# Designing an antibody Fv against a toxin from Aurantimonas sp. 22II-16-19i

Our target was a toxin from Aurantimonas sp. 22II-16-19i.

Target sequence: MKIAWSDEKDAILKQQYGFGFDRVVVALSAERLLDERAHPNRVRYPHQYQWIVEIDGYAWVVPFVRRADGVFFKTMYPSRKATKHYLESRK

Starting binder, with heavy (HC) and light (LC) chains each numbered sequentially: VH: EVQLVESGGGLVQPGGSLRLSCAASGYTSTILVMHWVRQAPGKGLEWVARVNDLIDQTSYNQKFKGRFTLSVDNSKNTAYLQMNSLRAEDTAVYYCARHDPRWWGQGTLVTVSS VL: DIQMTQSPSSLSASVGDRVTITCRSSQSITGSDGKNYLHWYQQKPGKAPKLLIYTASRLQSGVPSRFSGSGSGTDFTLTISSLQPEDFATYFCSQSYSSKTTFGQGTKVEIK

The predicted pose of the binder on its target:
């Protein structure tokens, strides 16, 4: 599978979070995929999907689009809701 | 949602070959980690093989000793199970499944009989 | 290879009963990250398996809260707190700790 992204977006993410899309690839290679779903805004983003990925004990949402033999990452952001849902024990 | 559809099952004589296909349907068509799991009539689940397609890592149940080969064609969003030198005990429903596994297809029946 | 042993192989129970199924692995399946790589599945006749519980204790989306899982290391338990008519099925455990996934032999839950 081929994974691609915008270098400009990756640079913005590295400035914002201290790391970028390469950390998502590392997490996926280590089988840290938590879930896969369609983008919740189907009207605005009918072709986007989301991977929910664990990075450093926290859940990250990674919107992407499908390409012929892989995916293109659009962005990534941490999610408290997803962290609570997938990574924290229920009490 | 993830939807997987197996095909290519059928009746085959002992010693024969079949290639099973597992295609993602709908809008979630990316294969990352993929399994084949089989279930003989009235029996439990038996893992056959898996692939992590990101790192080209494939693992097999040694019970099948090179008779079965898993491959992935990302351009078609399809995984394959090539089954050779089939035996009567290979009669089973063959499922494809993704992740740990989490999402399963409906299964395809393989019958190996004279 | 990591062998998974379920107990019991079958049981009969009535609607409303508390049901407990155990799964034992031949070696620890708790990772260095503290996660238990143990999963539970439900299978009804003629249907594909359905994931219920992942990583020993986490409920899959859409699964009723009467299902719960516990355990660590080598010993794991699936509990159905109040058995419902739709819960009569066969249950499997599996491990994903190694690259060679293995399943328990299954536990058939039947109506009494």
């Amino acid at each position: 599978m081929k994974i691609a992204w915008s270098d400009e977006k990756d640079a913005i993410l590295k400035q914002q979070y201290g790391f970028g899309f390469d950390r998502v690839v590392v997490a996926l290679s280590a089988e840290r995929l938590l879930d896969e779903r369609a983008h919740p805004n189907r009207v605005r983003y009918p072709h986007q999907y989301q991977w929910i990925v664990e990075i450093d004990g926290y859940a990250w949402v990674v919107p992407f689009v499908r390409r012929a033999d892989g995916v293109f990452f659009k962005t990534m952001y941490p999610s408290r809701k997803a962290t609570k849902h997938y990574l924290e024990s229920r009490k | 949602e993830v939807q997987l559809v197996e095909s290519g099952g059928g009746l085959v004589q002992p010693g024969g070959s079949l290639r099973l296909s597992c295609a993602a349907s709908g809008y979630t068509s990316t294969i990352l980690v993929m399994h084949w799991v089989r279930q003989a009539p009235g029996k439990g689940l038996e893992w056959v093989a898996r692939v992590n397609d990101l790192i080209d890592q494939t693992s097999y149940n040694q019970k099948f000793k090179g008779r079965f080969t898993l491959s992935v064609d990302n351009s078609k969003n399809t995984a394959y199970l090539q089954m050779n030198s089939l035996r009567a005990e290979d009669t089973a429903v063959y499922y494809c499944a993704r992740h740990d596994p989490r999402w399963w297809g409906q299964g395809t029946l393989v019958t190996v009989s004279s | 290879d990591i062998q998974m042993t379920q107990s019991p192989s079958s049981l009969s129970a009535s609607v409303g009963d508390r049901v407990t199924i155990t799964c034992r692995s031949s070696q620890s399946i708790t990772g260095s990250d503290g996660k238990n790589y143990l999963h539970w599945y439900q299978q009804k006749p003629g249907k594909a398996p359905k994931l219920l519980i992942y990583t020993a204790s986490r409920l899959q989306s859409g699964v009723p809260s009467r299902f719960s899982g516990s355990g660590s290391g080598t010993d794991f338990t699936l509990t159905i707190s109040s058995l419902q008519p739709e819960d009569f099925a066969t249950y499997f455990c599996s491990q994903s700790y190694s690259s060679k996934t293995t399943f328990g032999q299954g536990t058939k839950v039947e109506i009494k």

Nothing here was measured; every structure and binding effect is a computational prediction.

## Round 1

We began with HC p.Ser29Arg/p.Arg50Pro and LC p.Tyr54Thr. HC Arg50 had formed a salt bridge with target Glu31, while HC Ser29 grazed target Arg66 and LC Tyr54 grazed target His85 and Tyr86. Taken together, the mutations appeared to strongly disfavor predicted binding. No reliable pose emerged. Losing the bridge may have mattered, but we couldn't single out a culprit.

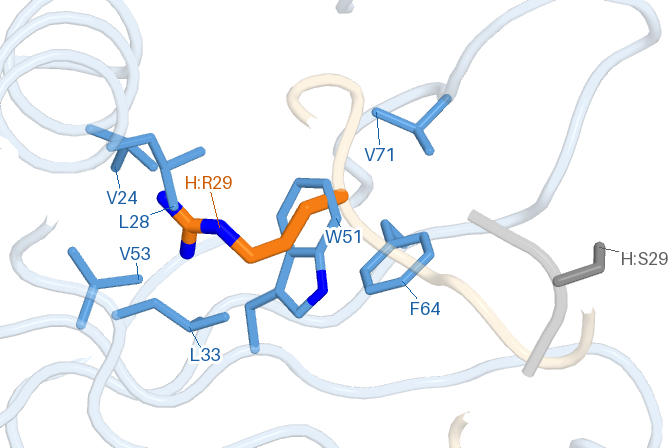
HC p.Ser29Arg, overlaid on the earlier pose, with the old side chain gray, the new one orange and target residues, including Leu28, Trp51 and Phe64, blue. Here and below, any dashes link polar atoms that lie close in one sampled model; the text goes by what most predictions agree on, which may be fewer bonds.

## Round 2

Next came HC p.Leu32Pro and LC p.Asp33Tyr. The leucine had rested against target Met1 and Leu28, and the aspartate had paired with target Arg32. The variant was predicted to perform worse than the best design so far. Its placement was uncertain; giving up both a hydrophobic contact and a charge pair plausibly hurt.

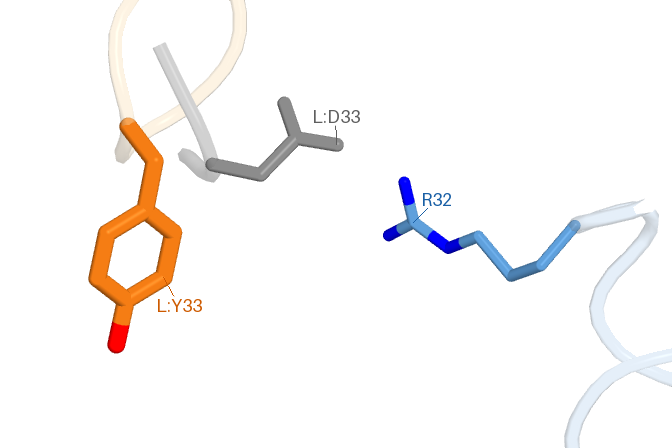
LC p.Asp33Tyr, overlaid on the earlier pose, with target Arg32.

## Round 3

HC p.Thr30Ile changed a CDR-H1 residue lying against target Met1 and Trp51. I'd call it neutral for predicted binding, and we left it behind. Isoleucine also reached target Arg66 and Val71, but HC Asn74 lost target Met1, perhaps offsetting the gain.

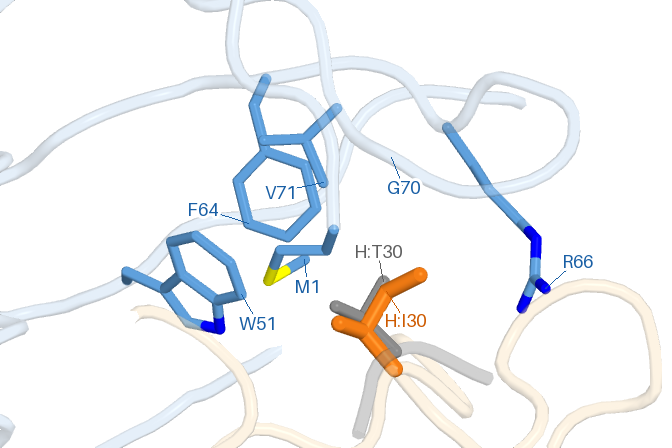
HC p.Thr30Ile with target Met1, Trp51, Arg66 and Val71.

## Round 4

Now take HC p.Tyr27Met/p.Leu32Phe/p.Arg102Val. On the target, the tyrosine had touched Ala38 and Tyr49, the leucine Met1 and Leu28, and the arginine had hydrogen-bonded to Leu34's backbone. These mutations within the binding loops heavily disfavored modelled binding. There was no dependable pose to explain why, though valine's side chain cannot donate a hydrogen bond.

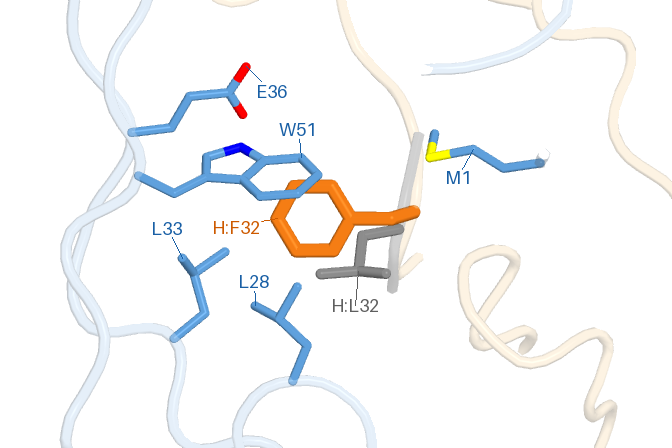
HC p.Leu32Phe with target Met1, Leu28 and Trp51.

## Round 5

HC p.Val33Asn/p.Asn52Met altered two neighbors of target Glu31. The valine had leaned on it, and the asparagine had hydrogen-bonded to it and to target Ser29's backbone. As far as predicted binding went, the pair was very detrimental. The pose was unresolved, but I suspect methionine was a poor substitute for that polar amide.

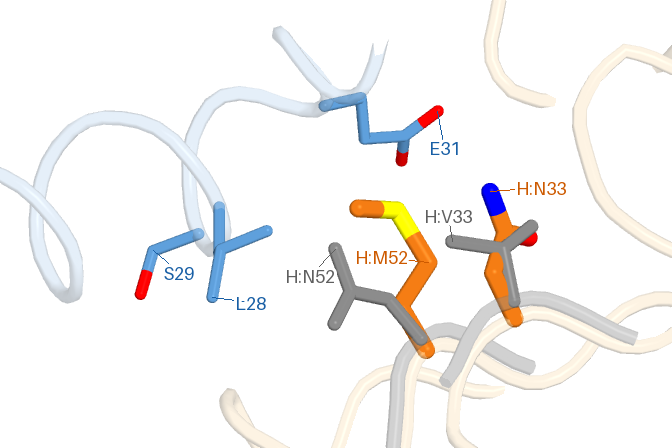
HC p.Val33Asn/p.Asn52Met, overlaid on the earlier pose, with target Leu28, Ser29 and Glu31.

## Round 6

Still on the starting design, we tried HC p.Gly26Tyr/p.Thr30Ile. The glycine had no lasting contact; the threonine touched target Met1 and Trp51. With both mutations, the binder was predicted to grip better, becoming the best design so far. HC Tyr26 lay against target Glu36, and HC Ile30 added target Phe64 and Arg66. Since isoleucine alone had been neutral, the tyrosine's added surface probably helped, alone or in partnership.

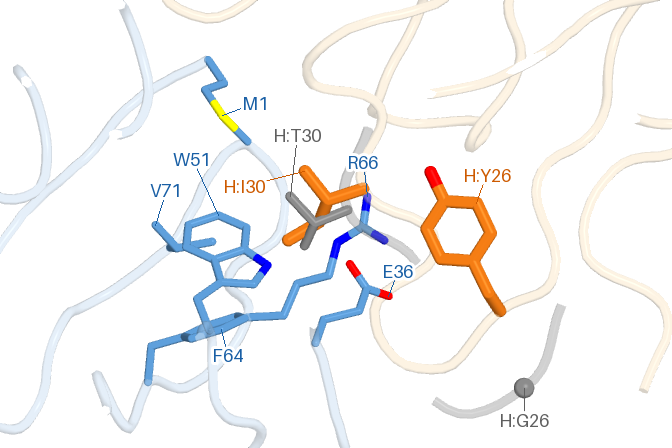
HC p.Gly26Tyr/p.Thr30Ile with target Glu36, Trp51, Phe64 and Arg66.

## Round 7

Next door, HC p.Tyr27Ile replaced a ring that now touched target Arg37, Ala38 and Tyr49. Taken on its own, it appeared to favor predicted binding, and we kept it. Isoleucine met target Glu36, Arg37 and Tyr49, while HC Asp100 gained contact with target Glu31. A compact, branched side chain may have let the loops settle closer.

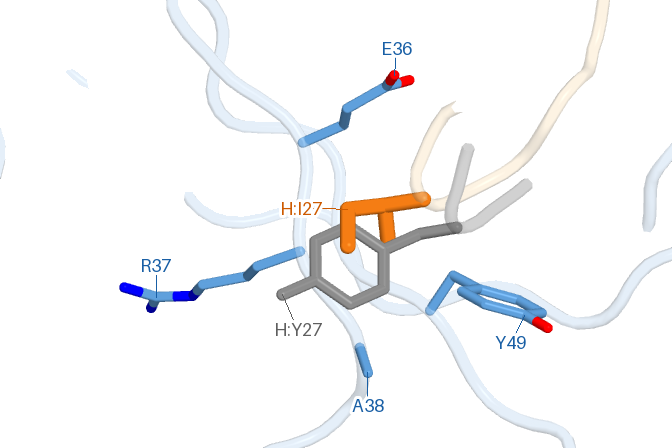
HC p.Tyr27Ile with target Glu36, Arg37, Ala38 and Tyr49.

## Round 8

HC p.His99Asn came with LC p.Tyr37Asp/p.Tyr54Phe. The histidine had touched target Glu31, LC Tyr37 had hydrogen-bonded to target Arg32, and LC Tyr54 had brushed target Tyr86. This variant was computed to outperform the best design so far, and replaced it.

HC Asn99 hydrogen-bonded to the backbone of target Glu31 and Leu33, LC Asp37 formed a salt bridge with target Arg32, and LC Phe54 nestled against target Leu34 and Leu87. HC His35 also gained a hydrogen bond to target Glu31. Amide to backbone, acid to base, ring to leucines: each match made chemical sense, but none was tested alone.

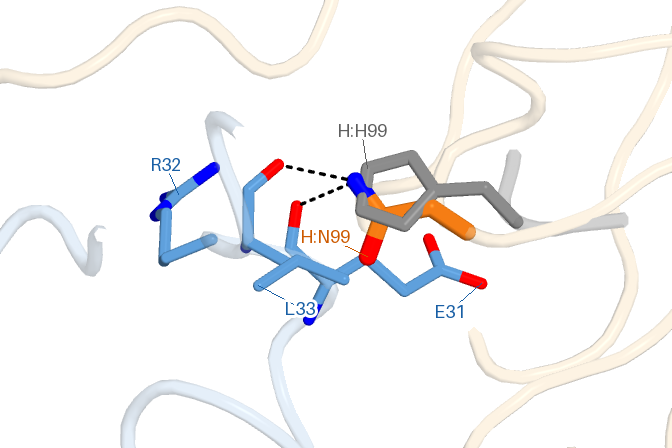
HC p.His99Asn with target Glu31, Arg32 and Leu33.

## Round 9

Then came HC p.Ile30Phe/p.Asn99Glu and LC p.Ser61Thr. The isoleucine had touched target Met1, Trp51, Phe64 and Arg66, the asparagine held those backbone bonds, and the serine skimmed target His85. I'd call this set a heavy loser for predicted binding. LC Thr61 met target His85 and Tyr86, but HC Phe30 left target Trp51 and Phe64, and HC Glu99 lost the backbone bonds. Bulk at one site or negative charge at the other could have been responsible.

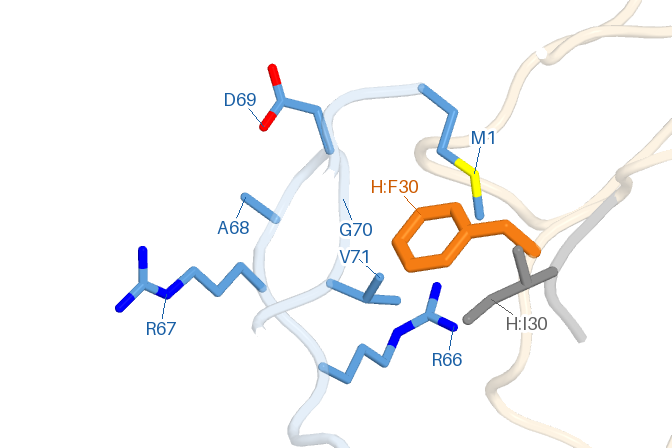
HC p.Ile30Phe with target Met1, Arg66, Gly70 and Val71.

## Round 10

What about HC p.Val33Arg, where valine sat against target Glu31? This mutation in CDR-H1 sharply disfavored modelled binding. Arginine did form a salt bridge with that glutamate. However, HC His35 lost its hydrogen bond to it, and HC Arg50 and Asn52 lost theirs to target Ser29. The long side chain seemingly disrupted a network worth more than one bridge.

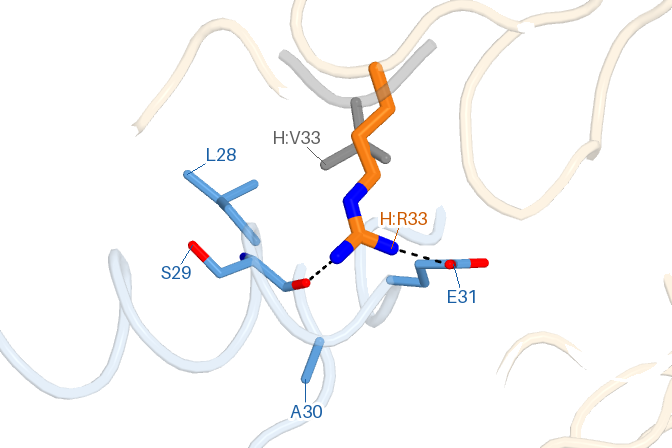
HC p.Val33Arg with target Ser29 and Glu31.

## Round 11

HC p.Thr58Gln changed a CDR-H2 residue with no persistent target contact. For predicted binding it was neutral, and it wasn't kept. Glutamine found no partner either, which probably explained the tie.

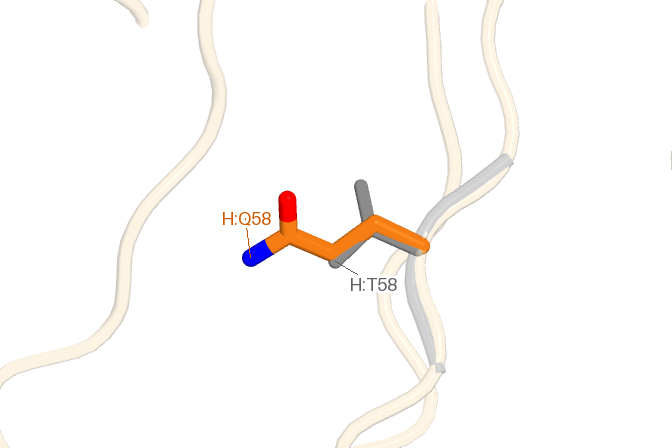
HC p.Thr58Gln, with no target residue near enough to draw.

## Round 12

We then tried HC p.Thr28Ser/p.Ile55Leu and LC p.Arg58Lys. The threonine had hydrogen-bonded to target Glu36 and touched target Tyr49 and Phe64; the isoleucine grazed target Ser29; the arginine paired with target Glu54 and touched target Leu87. The modelled grip stayed about the same, so we kept none. Serine preserved the hydrogen bonding but lost target Phe64, leucine settled against target Ser29, and lysine dropped the salt bridge. Gains and losses may have cancelled.

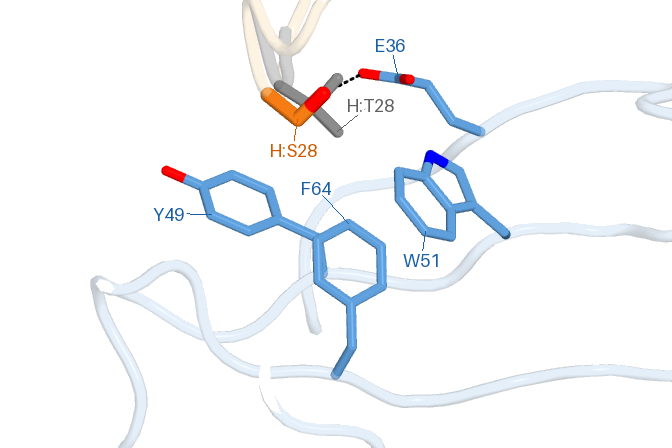
HC p.Thr28Ser with target Glu36, Tyr49 and Phe64.

## Round 13

HC p.His35Glu replaced a hydrogen-bond partner of target Glu31. Taken on its own, it appeared to strongly disfavor predicted binding. The bond vanished and two negative charges sat close together, making repulsion a likely cause.

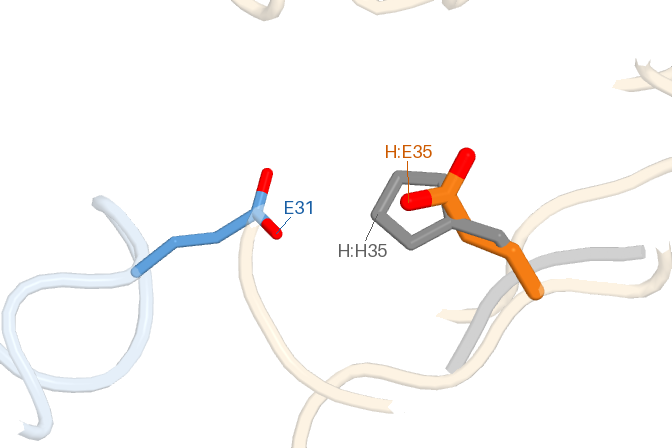
HC p.His35Glu with target Glu31.

## Round 14

Next were HC p.Ile30Gly and LC p.Leu59Tyr. The isoleucine had touched target Met1, Trp51, Phe64 and Arg66, and the leucine target Arg90. The variant was predicted to perform on par with the best design so far, which stayed. Glycine only brushed target Met1, while tyrosine added target Ser89. Either something compensated, or the isoleucine contributed less than its contacts suggested.

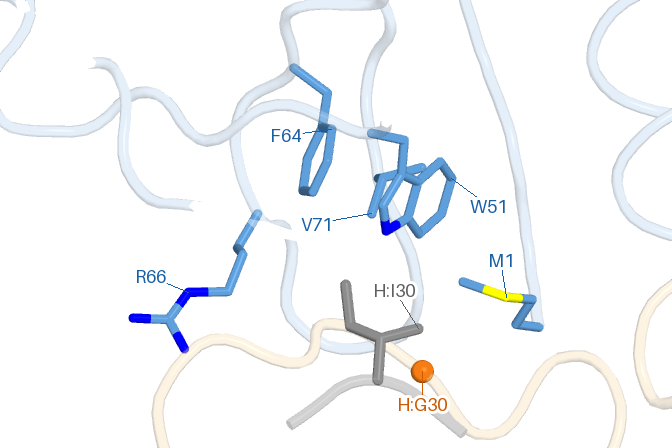
HC p.Ile30Gly with target Met1, Trp51, Phe64 and Arg66.

## Round 15

Consider HC p.Ile30Phe/p.Leu54Asn/p.Asn99Ser. On the target, the isoleucine had lain by Trp51 and Phe64, the leucine against Met1, Ile3, Leu28 and Ser29, and the asparagine had bonded to the backbone of Glu31 and Leu33. I'd call this a major loser for predicted binding. No trustworthy pose remained. An amide facing that hydrophobic patch could have been costly, though the other mutations were suspects too.

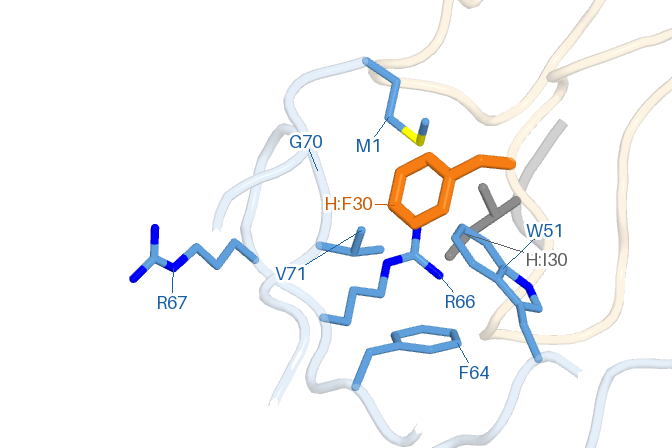
HC p.Ile30Phe with target Met1, Trp51, Phe64 and Arg66.

## Round 16

LC p.Thr30Leu/p.Lys100Pro changed CDR-L1 and CDR-L3 residues that had no regular contact with the target. The pair favored predicted binding and was carried forward. Neither new residue engaged the target, so contacts didn't explain the gain.

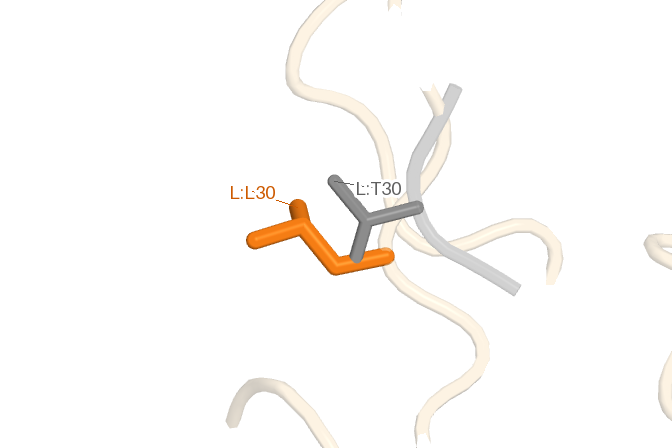
LC p.Thr30Leu, with no target residue near enough to draw.

## Round 17

HC p.Asp56Asn/p.Pro101Leu and LC p.Ser99Glu also replaced residues without sustained target contacts. As far as predicted binding went, they were beneficial, and we kept them. The new residues stayed clear of the target, but HC Asn52 gained a hydrogen bond to target Ser29's backbone, and HC Asp100's backbone gained one to target Glu31. Other contacts loosened, so loop adjustment was only a tentative explanation.

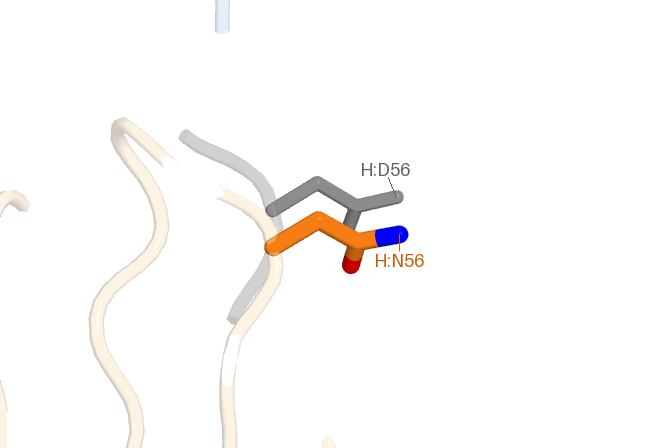
HC p.Asp56Asn, with no target residue near enough to draw.

## What the target wants

Round 17 gave the best design overall, combining the mutations from rounds 6, 7, 8, 16 and 17. It had a confidently modelled interface and was predicted to bind far better than the start.

Final sequence: VH: EVQLVESGGGLVQPGGSLRLSCAASYITSIILVMHWVRQAPGKGLEWVARVNDLINQTSYNQKFKGRFTLSVDNSKNTAYLQMNSLRAEDTAVYYCARNDLRWWGQGTLVTVSS VL: DIQMTQSPSSLSASVGDRVTITCRSSQSILGSDGKNDLHWYQQKPGKAPKLLIFTASRLQSGVPSRFSGSGSGTDFTLTISSLQPEDFATYFCSQSYSEPTTFGQGTKVEIK

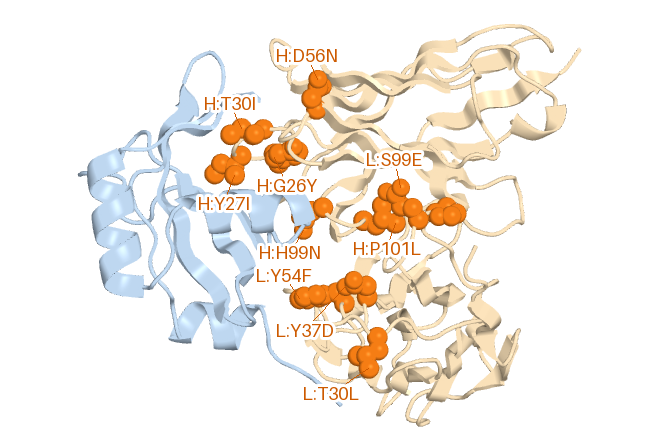
The final complex, with the target pale blue, the binder pale orange and side chains changed from the start as orange spheres.

So what did the predictions favor? Around target Ser29, Glu31 and Leu33, they favored compact valine at HC 33, with polar HC His35, Asn52 and Asn99 nearby. Along target Glu36 to Ala38 and Tyr49, they favored HC Tyr26 and branched Ile27, beside a hydroxyl at HC 28 and the salt bridge from HC Arg98. The better designs also matched target Arg32 with acidic LC Asp37, target Leu34 and Leu87 with aromatic LC Phe54, and target Ile3 and Leu28 with hydrophobic HC Leu54, though these were never tested singly.

The clearest things to avoid were arginine at HC 33 and glutamate at HC 35. Phenylalanine at HC 30 and replacements for HC Leu32 or Asn99 also fared badly, but only in combinations. Above all, the predictions favored preserving the network around target Glu31, even over adding a salt bridge to it.